Mutations in a minibinder against an NPC2-like protein

The starting design is an 89-residue minibinder that lays its first two helices against the NPC intracellular cholesterol transporter 2 homolog a-like protein of Cecidomyiini. The target sequence may be a single domain of that protein. Every structure and binding effect described here is predicted by computation, not measured.

Target: MNKLMILCTIFALIFGASENFADAVKFGDCGSKSGKLASIRVSDCDVSSKVCLLKRFTNATIELDFELVEDVVVENVTTVVHGILLETEIPFPLENSNACLNGISCPLAKGQTHKYVQSLPVKIYYPPVRVTIKFELKDVQTNKTIICVLIPARITLL

Starting design: SSSDARDEEDLEELEEYIKTMPKDDGIGEMLANVLLPQLRRAARRGNPRLVERALEALRILRGKMSPEEARELQRLVRDAKREIERNQQ

In silico complex, binder last:
Amino acid sequence: MNKLMILCTIFALIFGASENFADAVKFGDCGSKSGKLASIRVSDCDVSSKVCLLKRFTNATIELDFELVEDVVVENVTTVVHGILLETEIPFPLENSNACLNGISCPLAKGQTHKYVQSLPVKIYYPPVRVTIKFELKDVQTNKTIICVLIPARITLL
Amino acid sequence: SSSDARDEEDLEELEEYIKTMPKDDGIGEMLANVLLPQLRRAARRGNPRLVERALEALRILRGKMSPEEARELQRLVRDAKREIERNQQ
Repeated sequence: MNKLMILCTIFALIFGASENFADAVKFGDCGSKSGKLASIRVSDCDVSSKVCLLKRFTNATIELDFELVEDVVVENVTTVVHGILLETEIPFPLENSNACLNGISCPLAKGQTHKYVQSLPVKIYYPPVRVTIKFELKDVQTNKTIICVLIPARITLL
Repeated sequence: SSSDARDEEDLEELEEYIKTMPKDDGIGEMLANVLLPQLRRAARRGNPRLVERALEALRILRGKMSPEEARELQRLVRDAKREIERNQQ
């Protein structure tokens, strides 16, 4: 055993310890076009497992702050949610997909930060496994995507 | 790859759920619509372990479905296997 092998071992241990630090849940972009996400908050995220917890028979809350990056007026906004299981998109039905009735002040214009809060009813149709939530805000008139965000999640039992 | 490792982990977890779930016409079709594309994807990527796991999950799922749904799933799996075999020639 020589000094070079010892140095490599020590180096690996140091980086290994760094990798054990808890990270925030990482949200992804899936095709935001006319909007730019400023922040996202989900009601229950587990930093150690790096997923947000969607407990069956409850409602999860998603909060977005975003801005328009195009000089357009968006009259109406609809919310579309899918769960992605093994790379397959499965619809996640909402009770009310009209975002203008769920806290967005429509019409939207450039130059303001818009706040949106959506309740997700977690029904039994999704198995209690890891899932990626694809959360979209769309312009109703053009069907153009404003915001598209990926939320790493897990469906959990009561 | 890391994508394949994640798919294998998720597929294993889904299989364990299917083994224990009650017989239920309401969710079986949705699970088939997830597993059949995964089977085809695993074959295209040349990952025989994932192919075998997807086939096993589909076999277990068939036992949890109504007879009508199970027969349809069996046909769909047979068609997928034939397509996979053609593409390997």

The site has a hydrophobic middle and charged edges. The binder's Leu11, Val34 and Gln38 gather around the target's Leu86, while its Leu14, Tyr17 and Met30 cover the target loop at Pro127. On helix 1, Glu9 and Asp10 form salt bridges with the target's Arg130, and Glu13 forms one with its Arg154. On helix 2, Arg41 and Arg45 pair with the target's Glu87. Each mutant is compared with the baseline, the best design up to that point.

Y17F/R41I changes both helices. The binder's Tyr17 lies against the target's Pro127 and Pro128, and Arg41 both pairs with Glu87 and hydrogen-bonds to the backbone of Leu86. The pair is expected to hurt binding. Phe17 keeps the proline contacts, but Ile41 only rests against Glu87, and the binder's Glu13 leaves the target's Val129. Losing arginine's polar bonds is the likelier cause, though the mutations are not tested separately.

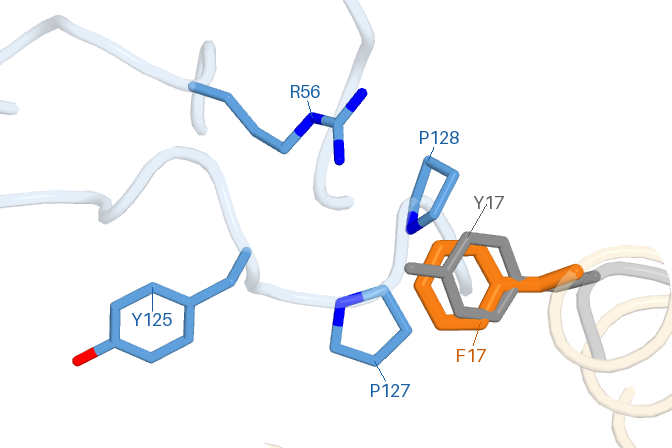
Y17F near the target's Arg56, Tyr125, Pro127 and Pro128, with the old side chain in gray, the new one in orange and target residues in blue. Here and below, any dashes link polar atoms that lie close in one sampled model; some don't hold up in repeat predictions, and the text doesn't count them.

D24P replaces an aspartate in a binder loop that has no lasting contact with the target. It is expected to hurt. Pro24 also stays clear, and the binder's Asp7 gains contact with the target's Leu86, so the contacts do not explain the result. Proline may constrain the loop leading into helix 2 unfavorably.

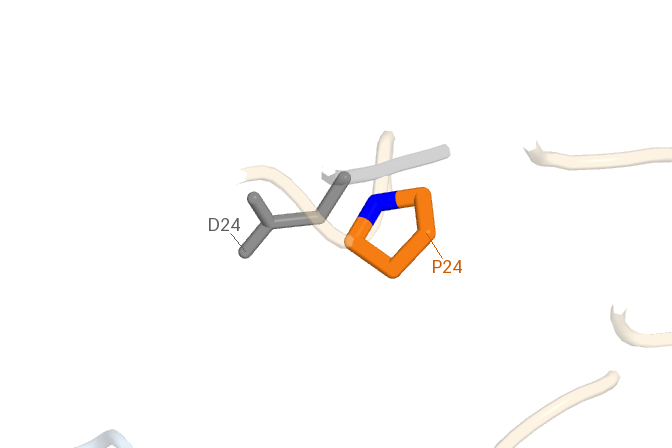
D24P, with no target residue near enough to draw.

L11N puts a polar amide in place of the binder leucine that leans on the target's Leu86. This is expected to hurt badly, and the mutant cannot be placed on the target with confidence. Asparagine is shorter and costly to bury, so it probably disrupts the hydrophobic cover over Leu86.

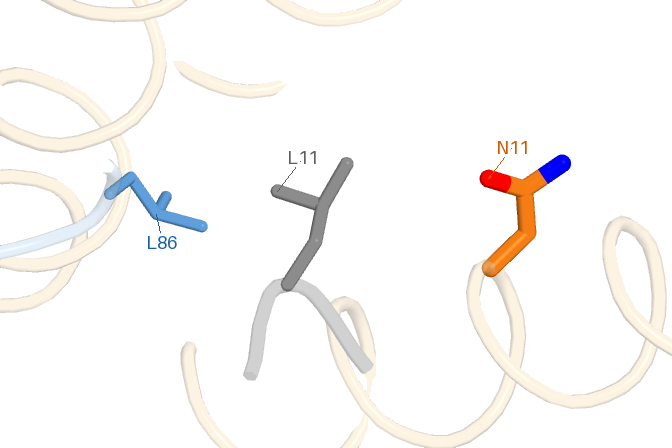
L11N overlaid on the baseline's pose, beside the target's Leu86.

V34Q alters the binder valine nestled among the target's Leu85, Leu86, Thr88 and Ile90. It is expected to hurt severely, again leaving no reliable binding pose. A longer, polar side chain seems a poor match for this close-fitting, mostly hydrophobic patch.

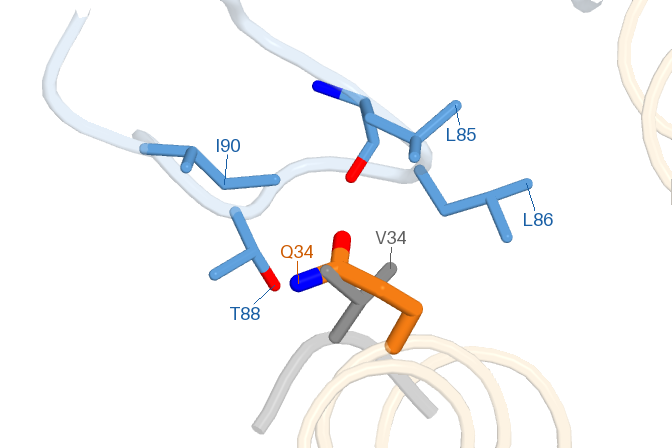
V34Q with the target's Leu85, Leu86, Thr88 and Ile90.

M30F puts a ring where the binder's methionine touches the target's Ile90, Tyr125 and Pro127. The prediction is that it hurts. Phe30 keeps those neighbors and adds Tyr126, while the binder's Tyr17 gains a hydrogen bond to the target's Arg56. These gains do not account for the outcome, though a broad, rigid ring may fit less comfortably than an aliphatic chain.

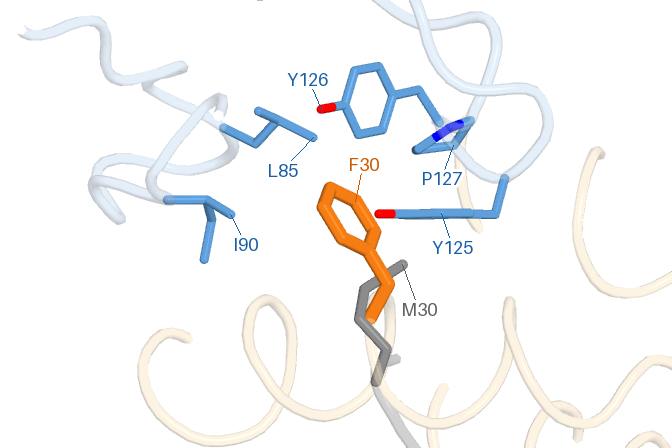
M30F among the target's Leu85, Ile90, Tyr125, Tyr126 and Pro127.

D10N/M30I changes the same methionine and neutralizes the binder's Asp10, which lies against the target's Arg130 in a salt bridge. Together they are expected to hurt. Asn10 only grazes Leu86 and Arg130, and Ile30 keeps Ile90 and Tyr125 but misses Pro127. The binder's Arg6 and Leu11 also lose their packing against Arg130 and Leu86, respectively. The missing salt bridge may loosen helix 1, but this mutant alone cannot assign the cause.

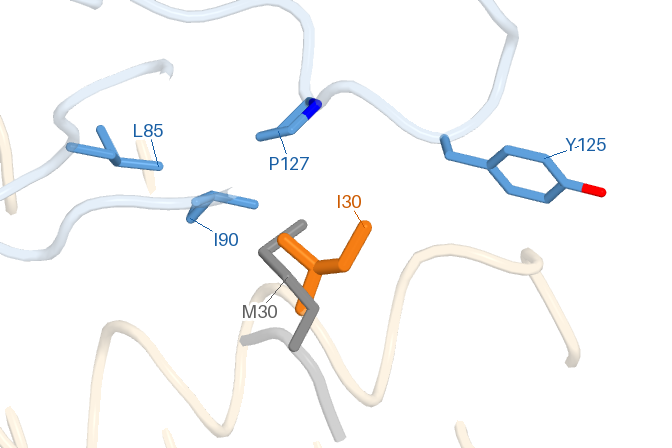
M30I with the target's Leu85, Ile90, Tyr125 and Pro127.

S3Q/E29A changes the binder's Ser3, which just brushes the target's Glu87, and Glu29, which has no steady partner on the target. The combination is expected to help and becomes the baseline. Gln3 now reaches far enough to lie against Glu87, while Ala29 stays out of contact. The new contact is a plausible reason, but alanine could also contribute by favoring the helix or removing a negative charge.

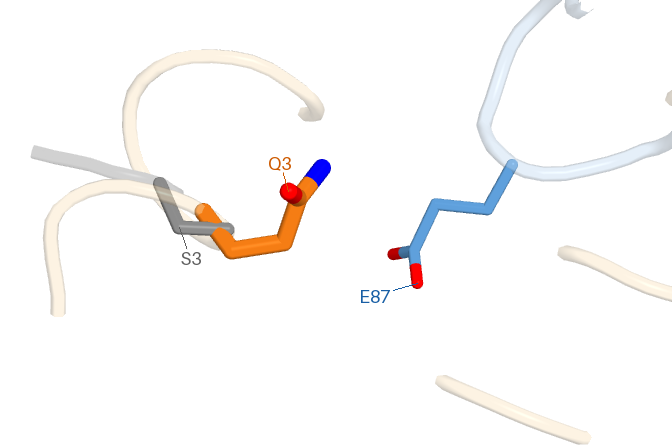
S3Q beside the target's Glu87.

R6E/V34L reverses the charge of the binder's Arg6, which lies against the like-charged Arg130 of the target. It also enlarges Val34, which in this baseline touches Leu85, Leu86 and Ile90. The pair is expected to hurt considerably. Despite its complementary charge, Glu6 hardly reaches Arg130, and Leu34 loses Ile90. Elsewhere, contacts are gained at the target's Leu86 and lost at Glu87, and Val129 trades the binder's Glu13 for Leu14. The larger leucine may shift the helices, although the loss of Arg6 could matter as much.

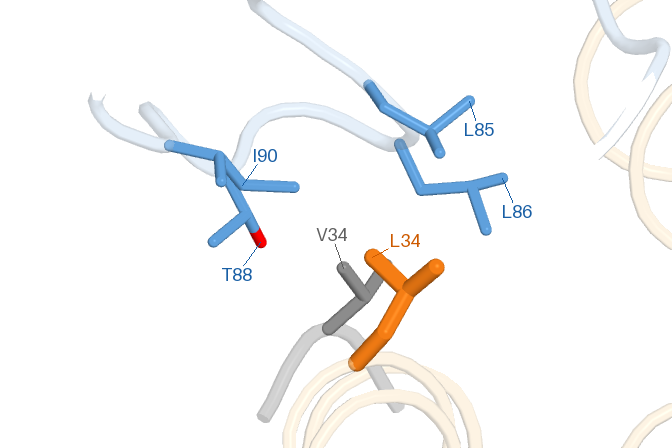
V34L with the target's Leu85, Leu86, Thr88 and Ile90.

Q3Y/R41Y replaces two binder residues that meet the target's Glu87. Gln3 rests against it, while Arg41 pairs with its charge and hydrogen-bonds to Thr88 and the Leu86 backbone. The double tyrosine is expected to hurt greatly. Tyr3 finds no steady contact, Tyr41 touches Glu87 without the polar bonds, and the binder's Asp7 and Arg45 lose their contacts with Glu87. Neutral rings apparently cannot hold this acidic edge together.

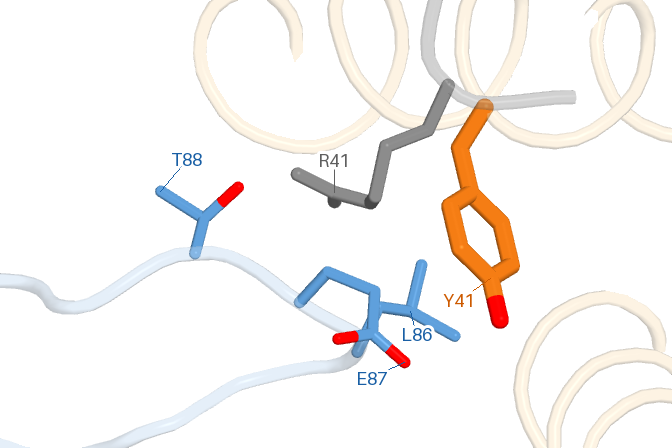
R41Y beside the target's Leu86, Glu87 and Thr88.

L35A trims a binder leucine that only skims the target's Leu86. It is expected to hurt a great deal. Ala35 has no steady target contact, and the binder's Asp7 gains one with Leu86. So little changes at the interface that the cause may lie within the binder, where Leu35 could brace the helices.

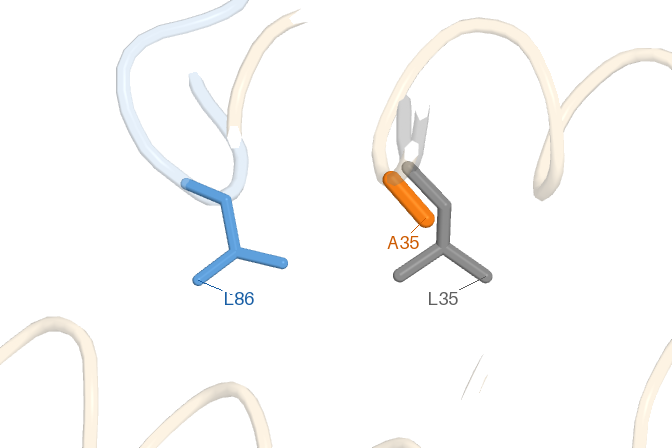
L35A near the target's Leu86.

D7H/R41H replaces the binder's Asp7, which presses against the like-charged Glu87 of the target, along with Arg41 and its bonds to Leu86, Glu87 and Thr88. This mutant is expected to hurt sharply. His7 touches Leu86 and Glu87, but His41 scarcely reaches Glu87, and the binder's Gln3 loses it. New contacts from the binder's Val34 to Thr88 and Gln38 to the Leu86 backbone do not compensate. Histidine is shorter than arginine and mostly neutral, so position 41 is again the suspect, though it never changes alone.

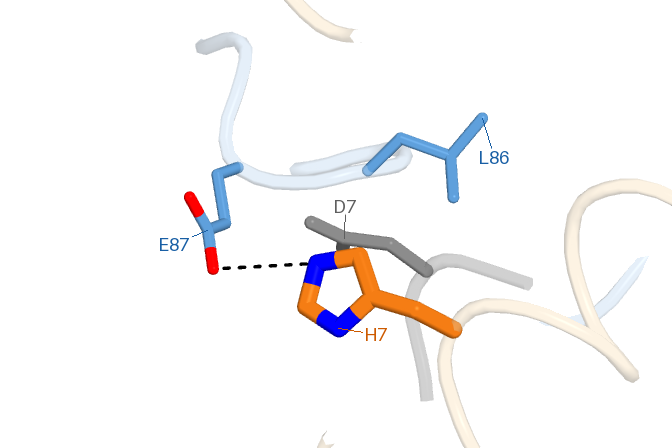
D7H beside the target's Leu86 and Glu87.

D7P/E13N removes the same aspartate next to Glu87, together with the binder's Glu13, which touches the target's Val129 and pairs with Arg154. These mutations are expected to hurt. Pro7 only grazes Leu86, and Asn13 makes faint contact with Val129 and Arg154. The binder's Gln3 leaves Glu87, and Glu9 loses its salt bridge to Arg130. Proline may distort helix 1, and the lost charge pairing could add to the cost.

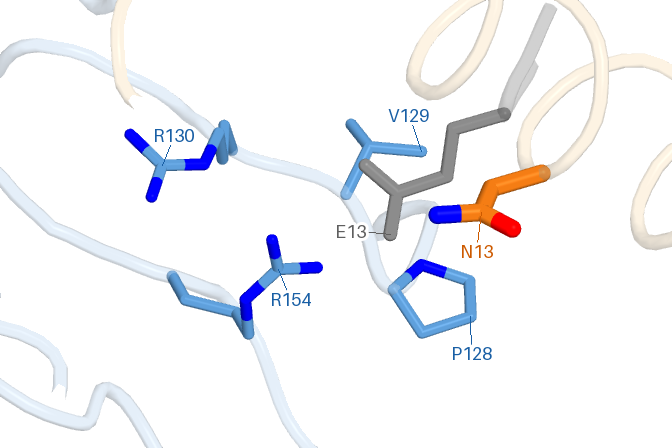
E13N with the target's Pro128, Val129, Arg130 and Arg154.

D7N turns the binder aspartate beside the target's Glu87 into an amide of nearly the same shape. It is expected to help, and it joins S3Q/E29A in the baseline. Asn7 hydrogen-bonds to Glu87, while the binder's Asp10 gives up a contact with Leu86. Replacing charge repulsion with a hydrogen bond probably explains the gain. Neither histidine nor proline made that bond, and both came with other mutations.

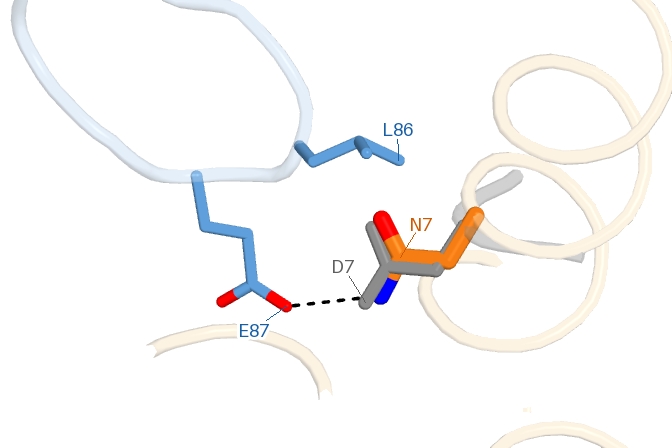
D7N beside the target's Leu86 and Glu87.

E8A shortens a binder glutamate with no persistent target contact. It is expected to make little difference and is not kept. Ala8 does not engage the target either, which suggests that this side chain matters little to the interface.

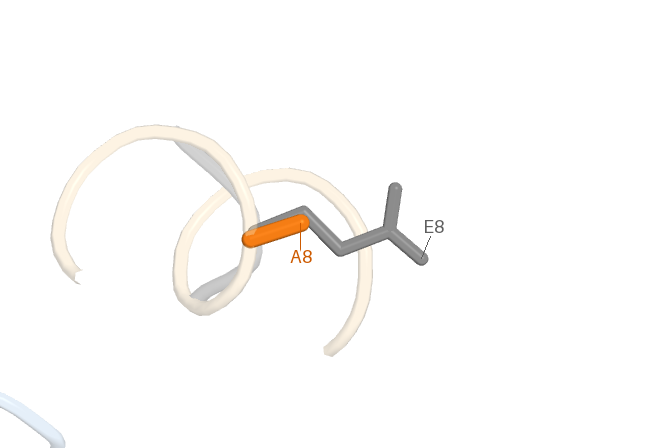
E8A, with no target residue within drawing range.

M30I, now on its own, replaces a binder methionine that in this baseline touches only the target's Ile90. Predicted binding is essentially unchanged, so methionine stays. Ile30 touches Ile90 and Tyr125, and the binder's Ile27 gains contact with Pro127. The position seems to tolerate either aliphatic residue. That points to D10N as the costly half of D10N/M30I, although the baselines differ.

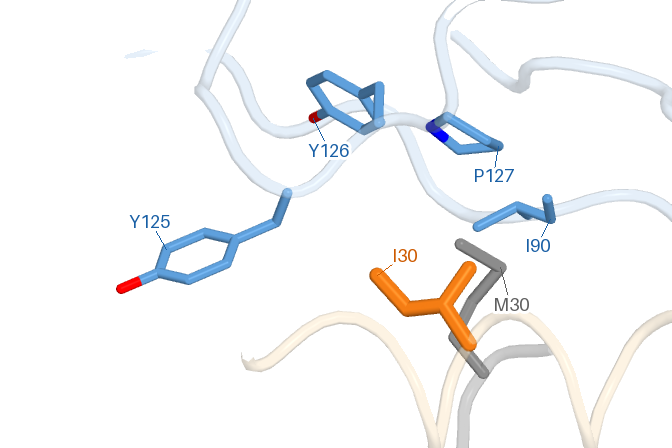
M30I with the target's Ile90, Tyr125, Tyr126 and Pro127.

The best design overall is S3Q/D7N/E29A. It is predicted to bind better than the starting design, and its interface is modelled with confidence.

Final design: SSQDARNEEDLEELEEYIKTMPKDDGIGAMLANVLLPQLRRAARRGNPRLVERALEALRILRGKMSPEEARELQRLVRDAKREIERNQQ

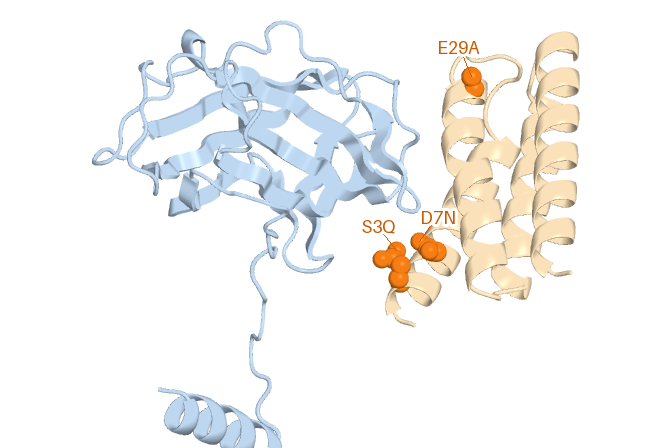
The final complex, with the target in pale blue, the binder in pale orange and the side chains that differ from the start as orange spheres.

The predictions favor a closely fitted hydrophobic center. Around the target's Leu85, Leu86 and Ile90, that means leucine at binder position 11 and valine at 34, supported by Leu35. Polar residues at 11 or 34 and alanine at 35 are the most damaging single mutations. Position 30 suits methionine or isoleucine better than phenylalanine, while the binder's Leu14, Tyr17, Ile27 and Leu31 cover the target loop from Tyr125 to Pro128.

At the edges, the predictions favor complementary polar groups. The target's Glu87 is best served by Arg41 and Arg45, a neutral hydrogen-bond donor at 7 and probably glutamine at 3. Its Arg130 and Arg154 are matched by the binder's acidic Glu9, Asp10 and Glu13, though support for keeping these acids and Arg41 comes from contacts and paired mutations. The changes to avoid are replacing Arg41, restoring an acid at 7, putting proline at 24 or within helix 1, and adding bulk simply to gain contacts.